# A nanobody against a DELTA-thalatoxin-Avl1a-like protein

The target was a DELTA-thalatoxin-Avl1a-like protein from the fish Colossoma macropomum, and its sequence here may represent a single domain.

Target: MPSDDDFTMHQRAMAAAAASTVLSSATLFGTSIEQISQSINTNRNVAIQFTNRSDGYILANPRTYTSSGECHCPPQPTIKNNSQEVCSFSKTTNALRGSVGILMYQILNNETEHVSQQANKLVILFSVPFDRNFHKNKFYLGIFEPNTNCNKALYKQIKKNKTTDPITRGKGTGSVITYSREGALVKGTMSAFGRSIIKIELWDE

Starting nanobody: EVQLVESGGGLVQAGGSLRLSCVASGIDIDDDFLAWYRQPPGNERDWVATIEGDKTKYADSVKGRFTVSRDNAKNTLYLQMNSLEPEDTATYYCWDDLEDIWGQGTLVTVSS

Co-folded model of the target and the binder:
């Protein structure tokens, strides 16, 4: 990974993680995802907005894997019912590679599962490639088994279409994709620009 | 252990042809998104050609002169370069999207 500005990006990401509660408040009341997307100092980045519109589920215990680039604003530890949170990923400054990775959350049932051992996992693979003359933005959306690990192996399985759990591929065109499993319904869209926005909604089915 | 190795570069007169090879080891490139890039002396890498499955795309500067292909049995990506011009002088690199790895490059020099 090229790293000319990598240290500075890491320090900003870690500072953002340390102030995650404050960022969450700003996202809800003071700063739109469009404003957050514009504030990222690269031409290849992804801002992801989660809106939890479910009564029965919480998203928790996030994990990330970056194939290219880095986590810019880390995901919030939980996304409660009727709430909205934002995180972001960016290419490394001066790198020839774009922003590509996986974000994974556990889907906890409010009534019965406050402990993470048995929770299915929301999986989002995002791709804002460096060479957009050939590649369009893409994302993949699925709900995987509890034993799923967020790592390079999962990334390769998704890209080779060899996952054991089904996954839905969407293009960065704004078209909605949906995925449902065991009472949870997830909807997602992705924009077409290098400064990309993914919007994810979680619903009761 | 995962490697891409380019070969086939060299000195050629304008109007001539070369065929570049990129041999992959440690990975299977079948149906991967693969590309050729080139870096002219003193400049940044420029995209040349891409192959994904059966789909190919080319930079405008090489359309009609260059052909990218893949031999899955040999785990090899090719670039056939015809009607070479001095402006095609560069180090040529292959790239695999899945592993996000580059080869070390092969130098092509096109003389007047």
């Amino acid at each position: 990974m090229p790293s000319d500005d990598d240290f500075t990006m890491h320090q900003r990401a870690m500072a953002a993680a340390a102030a995650s509660t404050v960022l969450s408040s700003a996202t809800l009341f003071g700063t739109s995802i469009e404003q957050i997307s514009q504030s990222i100092n690269t031409n290849r980045n992804v801002a992801i907005q989660f809106t939890n519109r479910s009564d029965g589920y919480i998203l928790a215990n996030p994990r990330t894997y970056t194939s290219s680039g880095e986590c810019h604003c880390p995901p919030q530890p939980t996304i409660k019912n009727n709430s909205q949170e934002v995180c972001s990923f960016s290419k490394t400054t001066n790198a020839l590679r774009g922003s590509v990775g996986i974000l994974m959350y556990q889907i906890l049932n409010n009534e019965t599962e406050h402990v993470s051992q048995q929770a299915n996992k929301l999986v989002i693979l995002f791709s804002v490639p460096f060479d957009r003359n050939f590649h369009k933005n893409k994302f993949y959306l699925g709900i995987f088994e509890p034993n799923t690990n967020c790592n390079k192996a999962l990334y390769k399985q998704i890209k080779k279409n060899k996952t054991t759990d089904p996954i839905t591929r969407g293009k960065g065109t704004g078209s909605v994709i949906t995925y449902s499993r065991e009472g949870a319904l997830v909807k997602g869209t992705m924009s077409a620009f290098g400064r990309s926005i993914i919007k994810i909604e979680l619903w009761d089915e | 252990e995962v490697q891409l190795v380019e070969s086939g570069g060299g000195l050629v007169q304008a109007g001539g042809s070369l065929r570049l090879s990129c041999v992959a080891s440690g990975i299977d490139i079948d149906d991967d998104f693969l590309a050729w890039y080139r870096q002219p002396p003193g400049n940044e890498r420029d995209w040349v050609a891409t192959i994904e499955g059966d789909k190919t795309k080319y930079a405008d500067s090489v359309k009609g002169r260059f052909t990218v292909s893949r031999d899955n049995a040999k785990n090899t990506l090719y670039l056939q370069m015809n009607s070479l011009e001095p402006e095609d002088t560069a180090t040529y690199y292959c790239w695999d999207d899945l592993e996000d790895i580059w080869g070390q490059g092969t130098l092509v020099t096109v003389s007047s």

Numbering runs sequentially along each chain, with no antibody scheme applied. The target's site combined a helical stretch (Lys152, Tyr155, Lys156, Lys159, Lys160) and nearby Lys162 with loops bearing Leu96, Arg97, Asp131, Asn133, Phe134 and His135. Strand residues including Ser67, Ser68, Val100 and Lys138 also contributed.

All structures were modeled, so every effect on binding is a prediction rather than a measurement.

## Glu52Trp/Leu98Asp

Glu52Trp/Leu98Asp was predicted to weaken binding relative to the starting design. The binder's Glu52, in CDR2, had only grazed target Lys138, whereas its Leu98, in CDR3, had packed against target Lys156, Lys159 and Lys160. Aspartate may have been a poor partner for the hydrocarbon stems of those lysines, but the variant could not be placed reliably on the target.

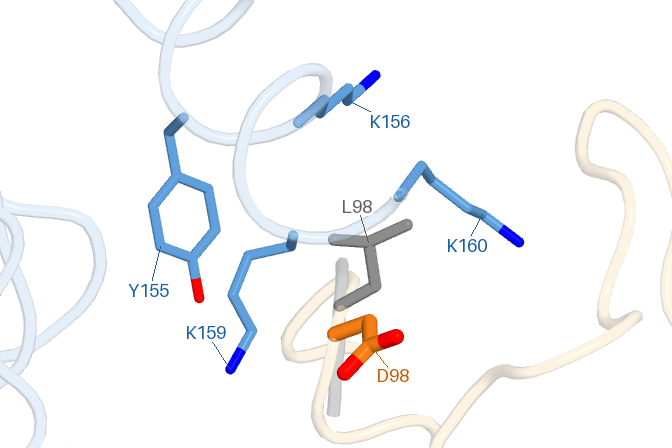
Leu98Asp, overlaid on the earlier pose near target Lys156, Lys159 and Lys160, with the old side chain gray, the new one orange and target residues blue. Each close-up shows one of several predicted models, with close polar atoms joined by dashes; the description keeps to bonds found in a majority of the models.

## Phe33Trp/Thr56Ile/Glu99Asp

Phe33Trp/Thr56Ile/Glu99Asp underperformed the starting design in silico. In the binder, Phe33 of CDR1 had rested on target Phe134 and His135, Thr56 of CDR2 had made no lasting contact, and Glu99 of CDR3 had formed salt bridges with target Lys152 and Lys156. Aspartate keeps the charge but shortens its reach, a possible cost that the uncertain pose left unconfirmed.

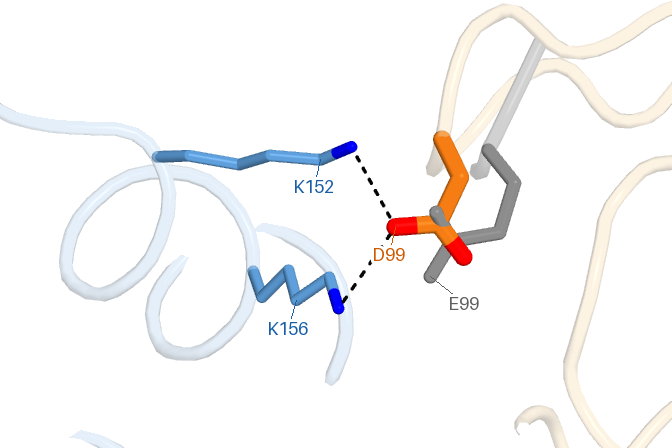
Glu99Asp beside target Lys152 and Lys156.

## Asp30Gln/Glu99Ala

Predicted affinity decreased with Asp30Gln/Glu99Ala, and no dependable pose emerged. The binder's Asp30, in CDR1, had made a backbone hydrogen bond with target Lys160, which need not depend on the side chain. Alanine, however, could not replace the salt bridges of binder Glu99, making that mutation the likelier liability.

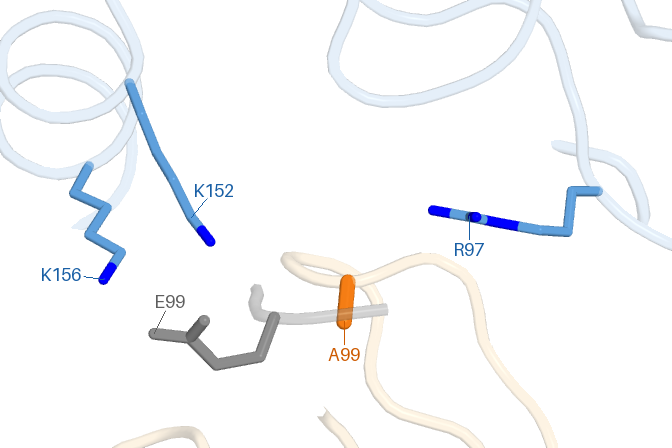
Glu99Ala with target Arg97, Lys152 and Lys156.

## Phe33Leu/Leu98Ile/Glu99Arg

Phe33Leu/Leu98Ile/Glu99Arg was predicted to weaken binding. The first two mutations reshaped nonpolar side chains that had lain against target Phe134, His135 and the lysine-rich helix. The third reversed the charge facing target Lys152 and Lys156. Repulsion was plausible, although the variant's placement was too uncertain to show it.

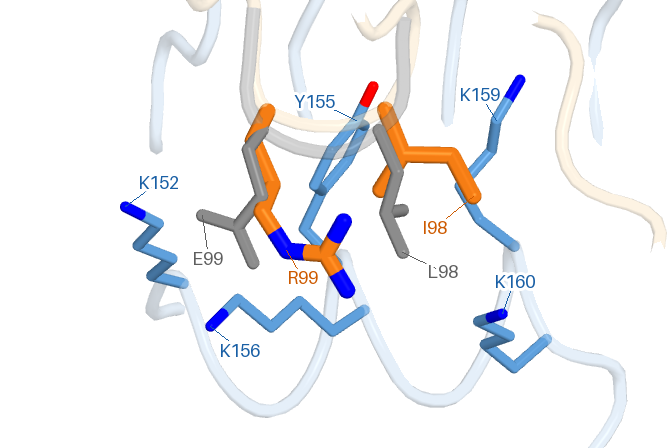
Leu98Ile/Glu99Arg, overlaid on the earlier pose near target Lys152, Lys156, Lys159 and Lys160.

## Asp28Asn/Phe33Gly/Asp100Asn

With Asp28Asn/Phe33Gly/Asp100Asn, predicted affinity fell. The binder's Asp28, in CDR1, had made a backbone hydrogen bond with target Lys160, and its Asp100, in CDR3, had formed a salt bridge with target Arg97. The variant neutralized both acids and removed the ring at binder position 33. Lacking a reliable pose, it did not reveal which change mattered.

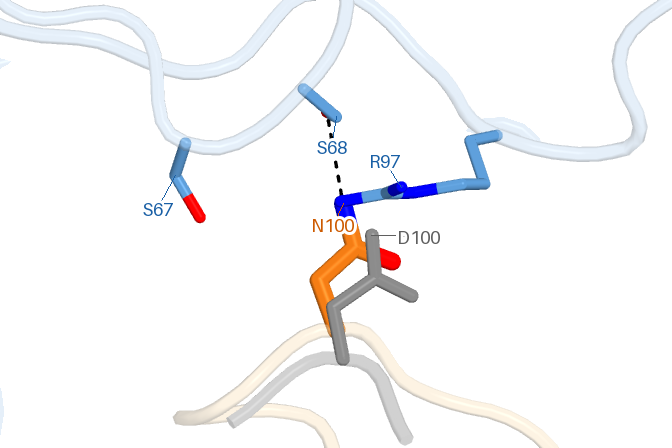
Asp100Asn near target Ser67, Ser68 and Arg97.

## Lys57Tyr/Glu99Gly

Lys57Tyr/Glu99Gly underperformed in silico and settled into no convincing pose. The binder's Lys57, in CDR2, had leaned on target Phe134. Glycine at binder position 99 removed the acid that paired with target Lys152 and Lys156, and may also have loosened CDR3. The starting design remained the running best.

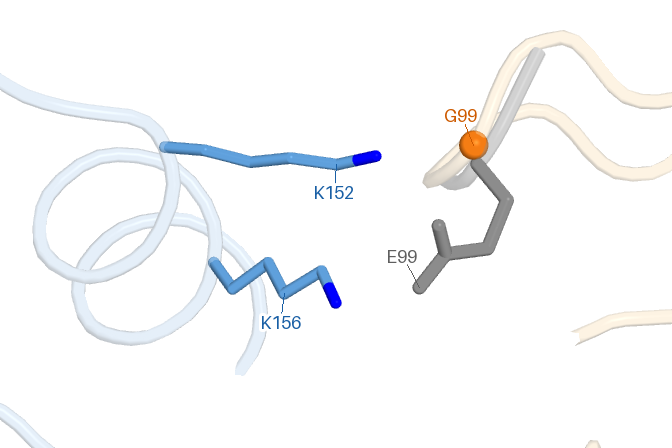
Glu99Gly, overlaid on the earlier pose beside target Lys152 and Lys156.

## Phe33Glu/Asp97Glu/Asp100Gln

Phe33Glu/Asp97Glu/Asp100Gln was predicted to strengthen binding greatly, and all three mutations entered the running best. The binder's Glu33 hydrogen-bonded to target His135, replacing aromatic packing. Its Glu97, in CDR3, lost aspartate's salt bridge with target Lys159 and only brushed His135 and Tyr155. Its Gln100 exchanged the salt bridge with target Arg97 for a backbone hydrogen bond and packed against target Ser67, Ser68 and Val100.

Elsewhere, binder Leu98 gained a backbone hydrogen bond with target Tyr155, and binder Trp102 bonded to the backbone of target Leu96. Binder Trp47 and Leu98 lost their packing on target Asp131 and Lys160, respectively. A better seating of CDR3 may have outweighed these losses, though no single mutation could be credited.

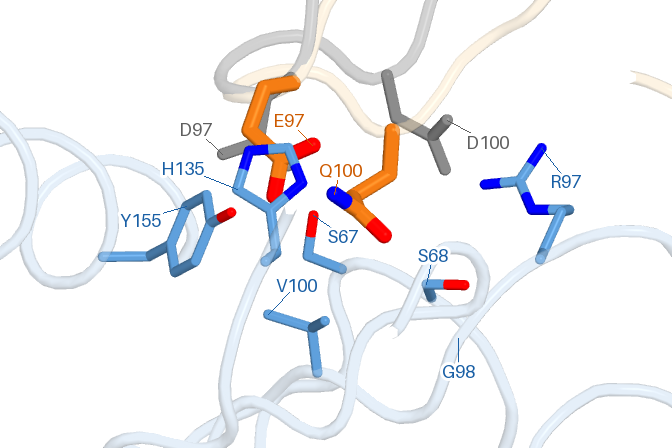
Asp100Gln/Asp97Glu among target Ser67, Ser68, Arg97, Val100, His135 and Tyr155.

## Asp28Asn/Thr50Pro

Asp28Asn/Thr50Pro outperformed the running best in silico, and both mutations were carried forward. By now, binder position 28 made no persistent contact with either side chain. In CDR2, the binder's Pro50 packed on target Phe134 as threonine had. Proline's compact, nonpolar ring may have suited that aromatic surface, but the contacts did not explain the gain.

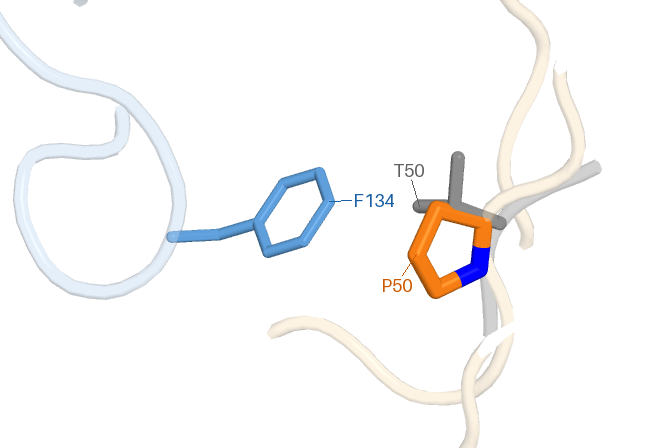
Thr50Pro beside target Phe134.

## Glu97Asp/Gln100Asp

Predicted affinity decreased sharply with Glu97Asp/Gln100Asp, which restored two starting residues. The binder's Glu97 had by now been packing on target His135, whereas Asp97 recovered the salt bridge with target Lys159. Binder Asp100 held no stable contact, forfeiting glutamine's fit against target Ser67, Ser68 and Val100 and the backbone bond with Arg97. The regained ion pair apparently could not compensate.

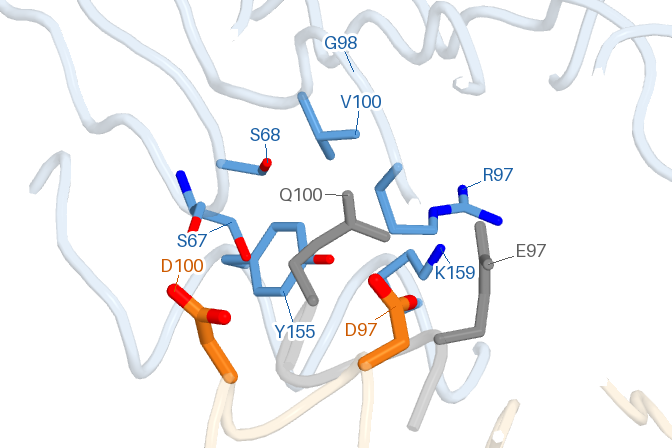
Gln100Asp/Glu97Asp near target Ser67, Ser68, Arg97, Val100 and Lys159.

## Glu97Phe/Leu98Phe/Glu99Leu

Glu97Phe/Leu98Phe/Glu99Leu was predicted to weaken binding severely and gave no trustworthy pose. These binder positions had contacted target His135 and the helix from Lys152 to Lys159. Removing two acids while adding hydrophobic bulk probably suited this positively charged surface poorly.

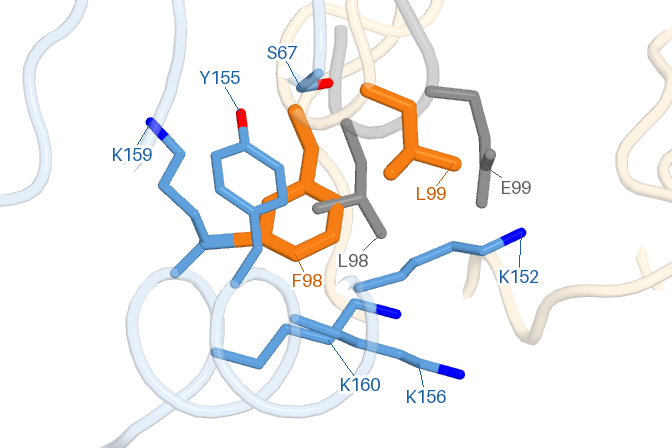
Leu98Phe/Glu99Leu near target Lys152, Tyr155, Lys156 and Lys159.

## Asp32Leu/Glu99Phe

Asp32Leu/Glu99Phe underperformed the running best in silico. The binder's Asp32, in CDR1, had formed a salt bridge with target Lys160, which leucine scarcely reached. Binder Phe99 packed on target Lys152, Tyr155 and Lys156 and made a backbone hydrogen bond with target Arg97, but could not preserve glutamate's salt bridges. Neighboring binder residues gained hydrogen bonds to target His135 and Gly98 while losing some packing. On balance, nonpolar contact seemed an inadequate substitute for charge pairing.

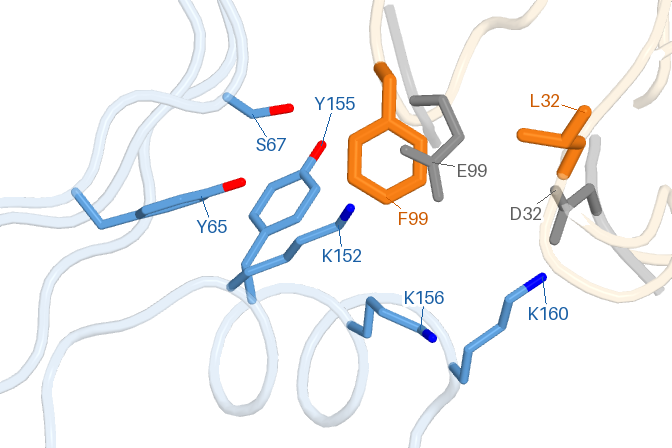
Glu99Phe/Asp32Leu with target Lys152, Tyr155, Lys156 and Lys160.

## Glu33Asp/Pro50His/Leu98Phe

Predicted affinity dropped steeply with Glu33Asp/Pro50His/Leu98Phe. The binder's Asp33 hydrogen-bonded to target His135, which Glu33 by then only skimmed, and its His50 still packed on target Phe134. Binder Phe98 kept the backbone bond with target Tyr155, but its packing moved from Tyr155 and Lys156 toward Lys160. Binder Lys57 and Gln100 lost contact with target Phe134 and Ser67, although Asp30 and Ala35 of the binder gained contacts. The larger rings may have shifted the fit, but these changes did not clearly account for so large a loss.

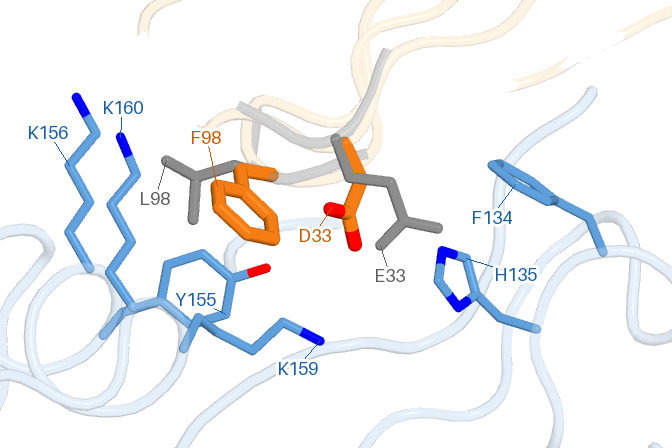
Leu98Phe/Glu33Asp near target His135, Tyr155, Lys156, Lys159 and Lys160.

## Trp95Glu/Glu99Trp

Trp95Glu/Glu99Trp fell far short of the running best in silico, and its pose was unresolved. The binder's Trp95, in CDR3, had made only glancing contact with target Leu96 and Arg97. Losing binder Glu99's salt bridges with target Lys152 and Lys156 was the likelier cause, leaving the merit of an acid at position 95 open.

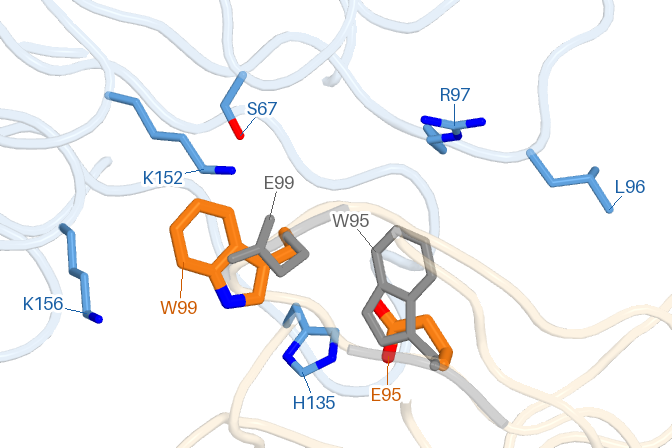
Glu99Trp/Trp95Glu with target Leu96, Arg97, Lys152 and Lys156.

## Glu33Phe/Pro50Thr/Gln100Asp

Glu33Phe/Pro50Thr/Gln100Asp was predicted to weaken binding markedly, and no firm pose was found. These reversions replaced binder residues near target Phe134 and His135, along with the glutamine lying against target Ser67, Ser68 and Val100. Binder Glu97 remained, suggesting that it could not sustain the earlier gains without them.

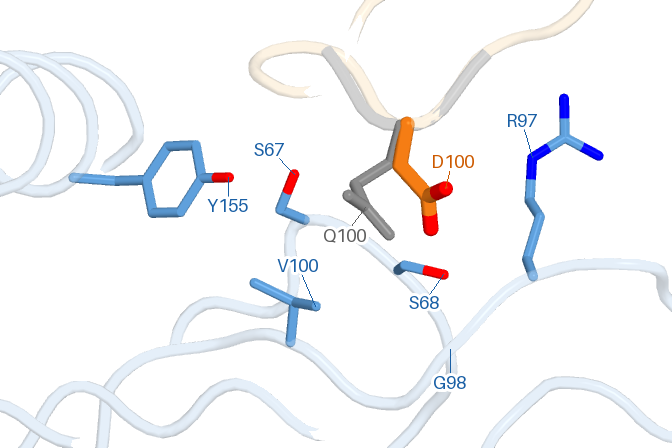
Gln100Asp, overlaid on the earlier pose near target Ser67, Ser68, Arg97 and Val100.

## Glu33Pro/Glu97Tyr

Predicted affinity declined with Glu33Pro/Glu97Tyr. The binder's Pro33 lost even glutamate's light contact with target Phe134 and His135, while its Tyr97 packed on His135 as glutamate had. With the contacts so little changed, one possible explanation was the removal of two negative charges from beside a basic site.

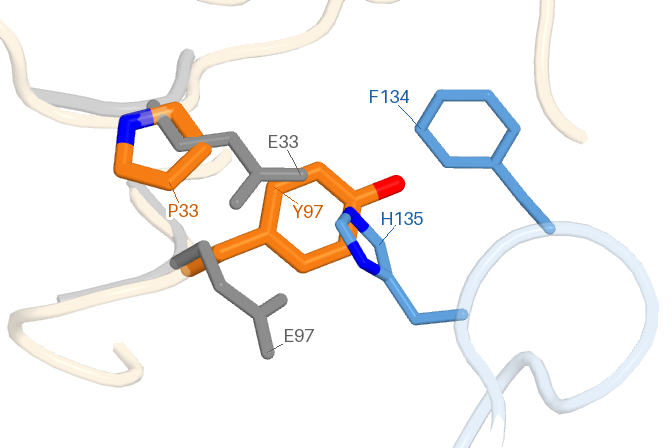
Glu97Tyr/Glu33Pro beside target Phe134 and His135.

## Trp95Asp/Leu98Thr

Trp95Asp/Leu98Thr was predicted to strengthen binding and became the running best. The binder's Asp95 formed a salt bridge with target Arg97, which tryptophan had hardly touched. Its smaller Thr98 kept the backbone bond with target Tyr155 and the packing on Lys156, but no longer packed on Tyr155 or Lys159.

In CDR1, binder Asp31 now packed on target Lys160 and paired with Lys162, and binder Glu33 paired with target Lys159. Binder Trp102 lost its packing on target Phe130. Together, the mutations appeared to improve charge pairing across the site.

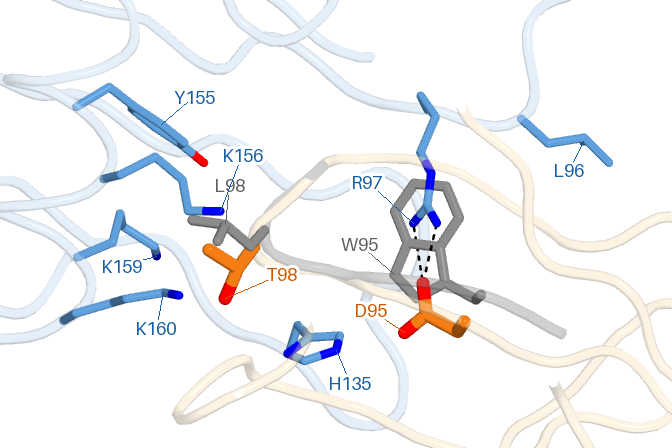
Leu98Thr/Trp95Asp among target Leu96, Arg97, Tyr155, Lys156 and Lys159.

## Asp30Tyr/Ile101Asp

Asp30Tyr/Ile101Asp caused a large decrease in predicted affinity and left the pose in doubt. The binder's Asp30 and its CDR3 residue Ile101 had made backbone hydrogen bonds with target Lys160 and Arg97, respectively. The new side chains may have disturbed the loop shapes supporting those bonds. An extra acid near target Arg97 was evidently no guarantee of improvement.

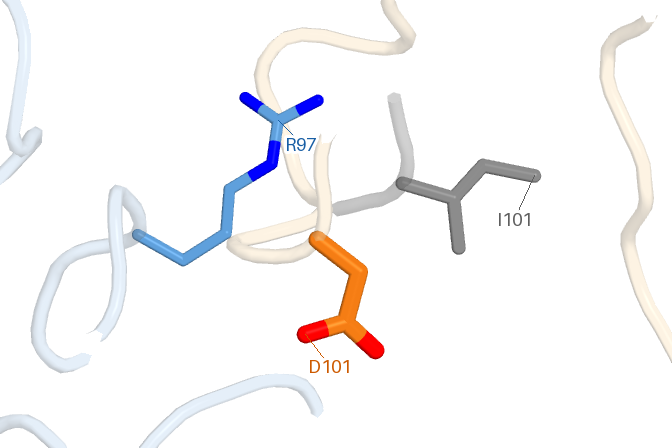
Ile101Asp, overlaid on the earlier pose beside target Arg97.

## Pro50Tyr/Gln100Ser

Pro50Tyr/Gln100Ser underperformed the running best in silico by a wide margin. The binder's Tyr50 extended its packing from target Phe134 to His135. Its Ser100 hydrogen-bonded to target Ser67, but lacked glutamine's broad packing and the bonds with target Ser68 and Arg97. Binder Asp31 also lost its hold on target Lys160 and Lys162. These losses apparently outweighed new packing of binder Arg45 on target Leu96 and relief of a like-charge approach between binder Asp46 and target Asp131.

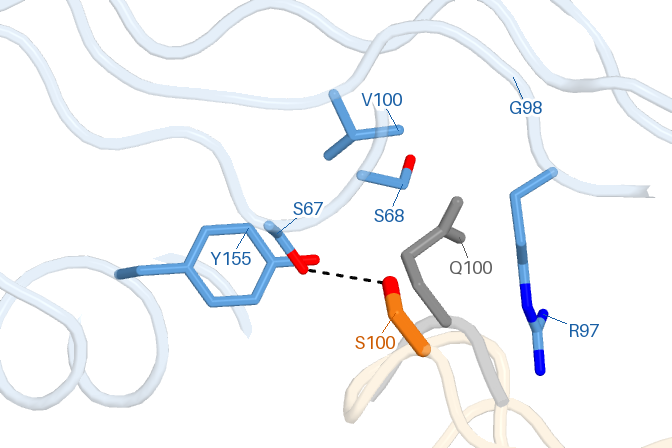
Gln100Ser near target Ser67, Ser68, Arg97 and Val100.

## The resulting design and what the target favors

The best design overall carried Asp28Asn/Phe33Glu/Thr50Pro/Trp95Asp/Asp97Glu/Leu98Thr/Asp100Gln. It far outperformed the starting nanobody in silico, and its interface was modeled with confidence.

Final nanobody: EVQLVESGGGLVQAGGSLRLSCVASGINIDDDELAWYRQPPGNERDWVAPIEGDKTKYADSVKGRFTVSRDNAKNTLYLQMNSLEPEDTATYYCDDETEQIWGQGTLVTVSS

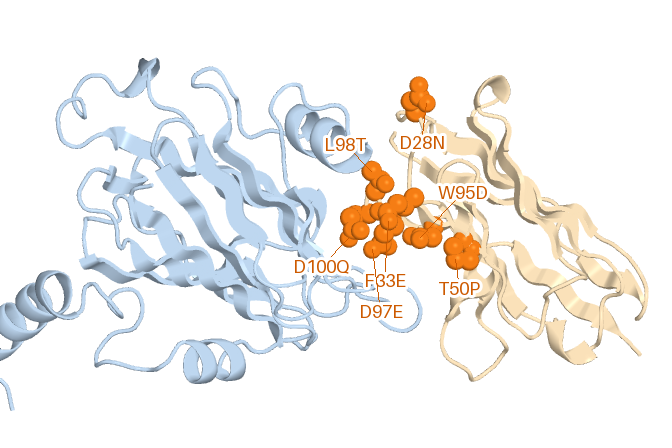
The final complex, with the target pale blue, the binder pale orange and side chains that differ from the start as orange spheres.

The predictions favored acids positioned to meet the target's basic residues. In the binder's CDR1, Asp31 paired with target Lys162, Asp32 with Lys160, and Glu33 with Lys138 and Lys159. In its CDR3, Asp95 and Glu97 paired with target Arg97, and Glu99 with Lys152 and Lys156. Every variant that replaced binder Glu99 underperformed, although each also carried other mutations.

Elsewhere, the models favored neutral side chains of suitable size: glutamine at binder position 100, reaching target Ser67, Ser68 and Val100; a small threonine at 98, against the helix; and a compact proline at 50, on target Phe134. Backbone hydrogen bonds tied CDR3 to target Arg97 and Tyr155, while the binder's framework residues Tyr37, Trp47 and Trp102 engaged the target's loops.

Because mutations were always combined, these preferences remained inferences. The predictions argued against trading the paired acids for hydrophobic residues, placing aromatic rings at binder positions 50 or 98, shortening binder Gln100, and adding acids merely because a positive charge lay nearby.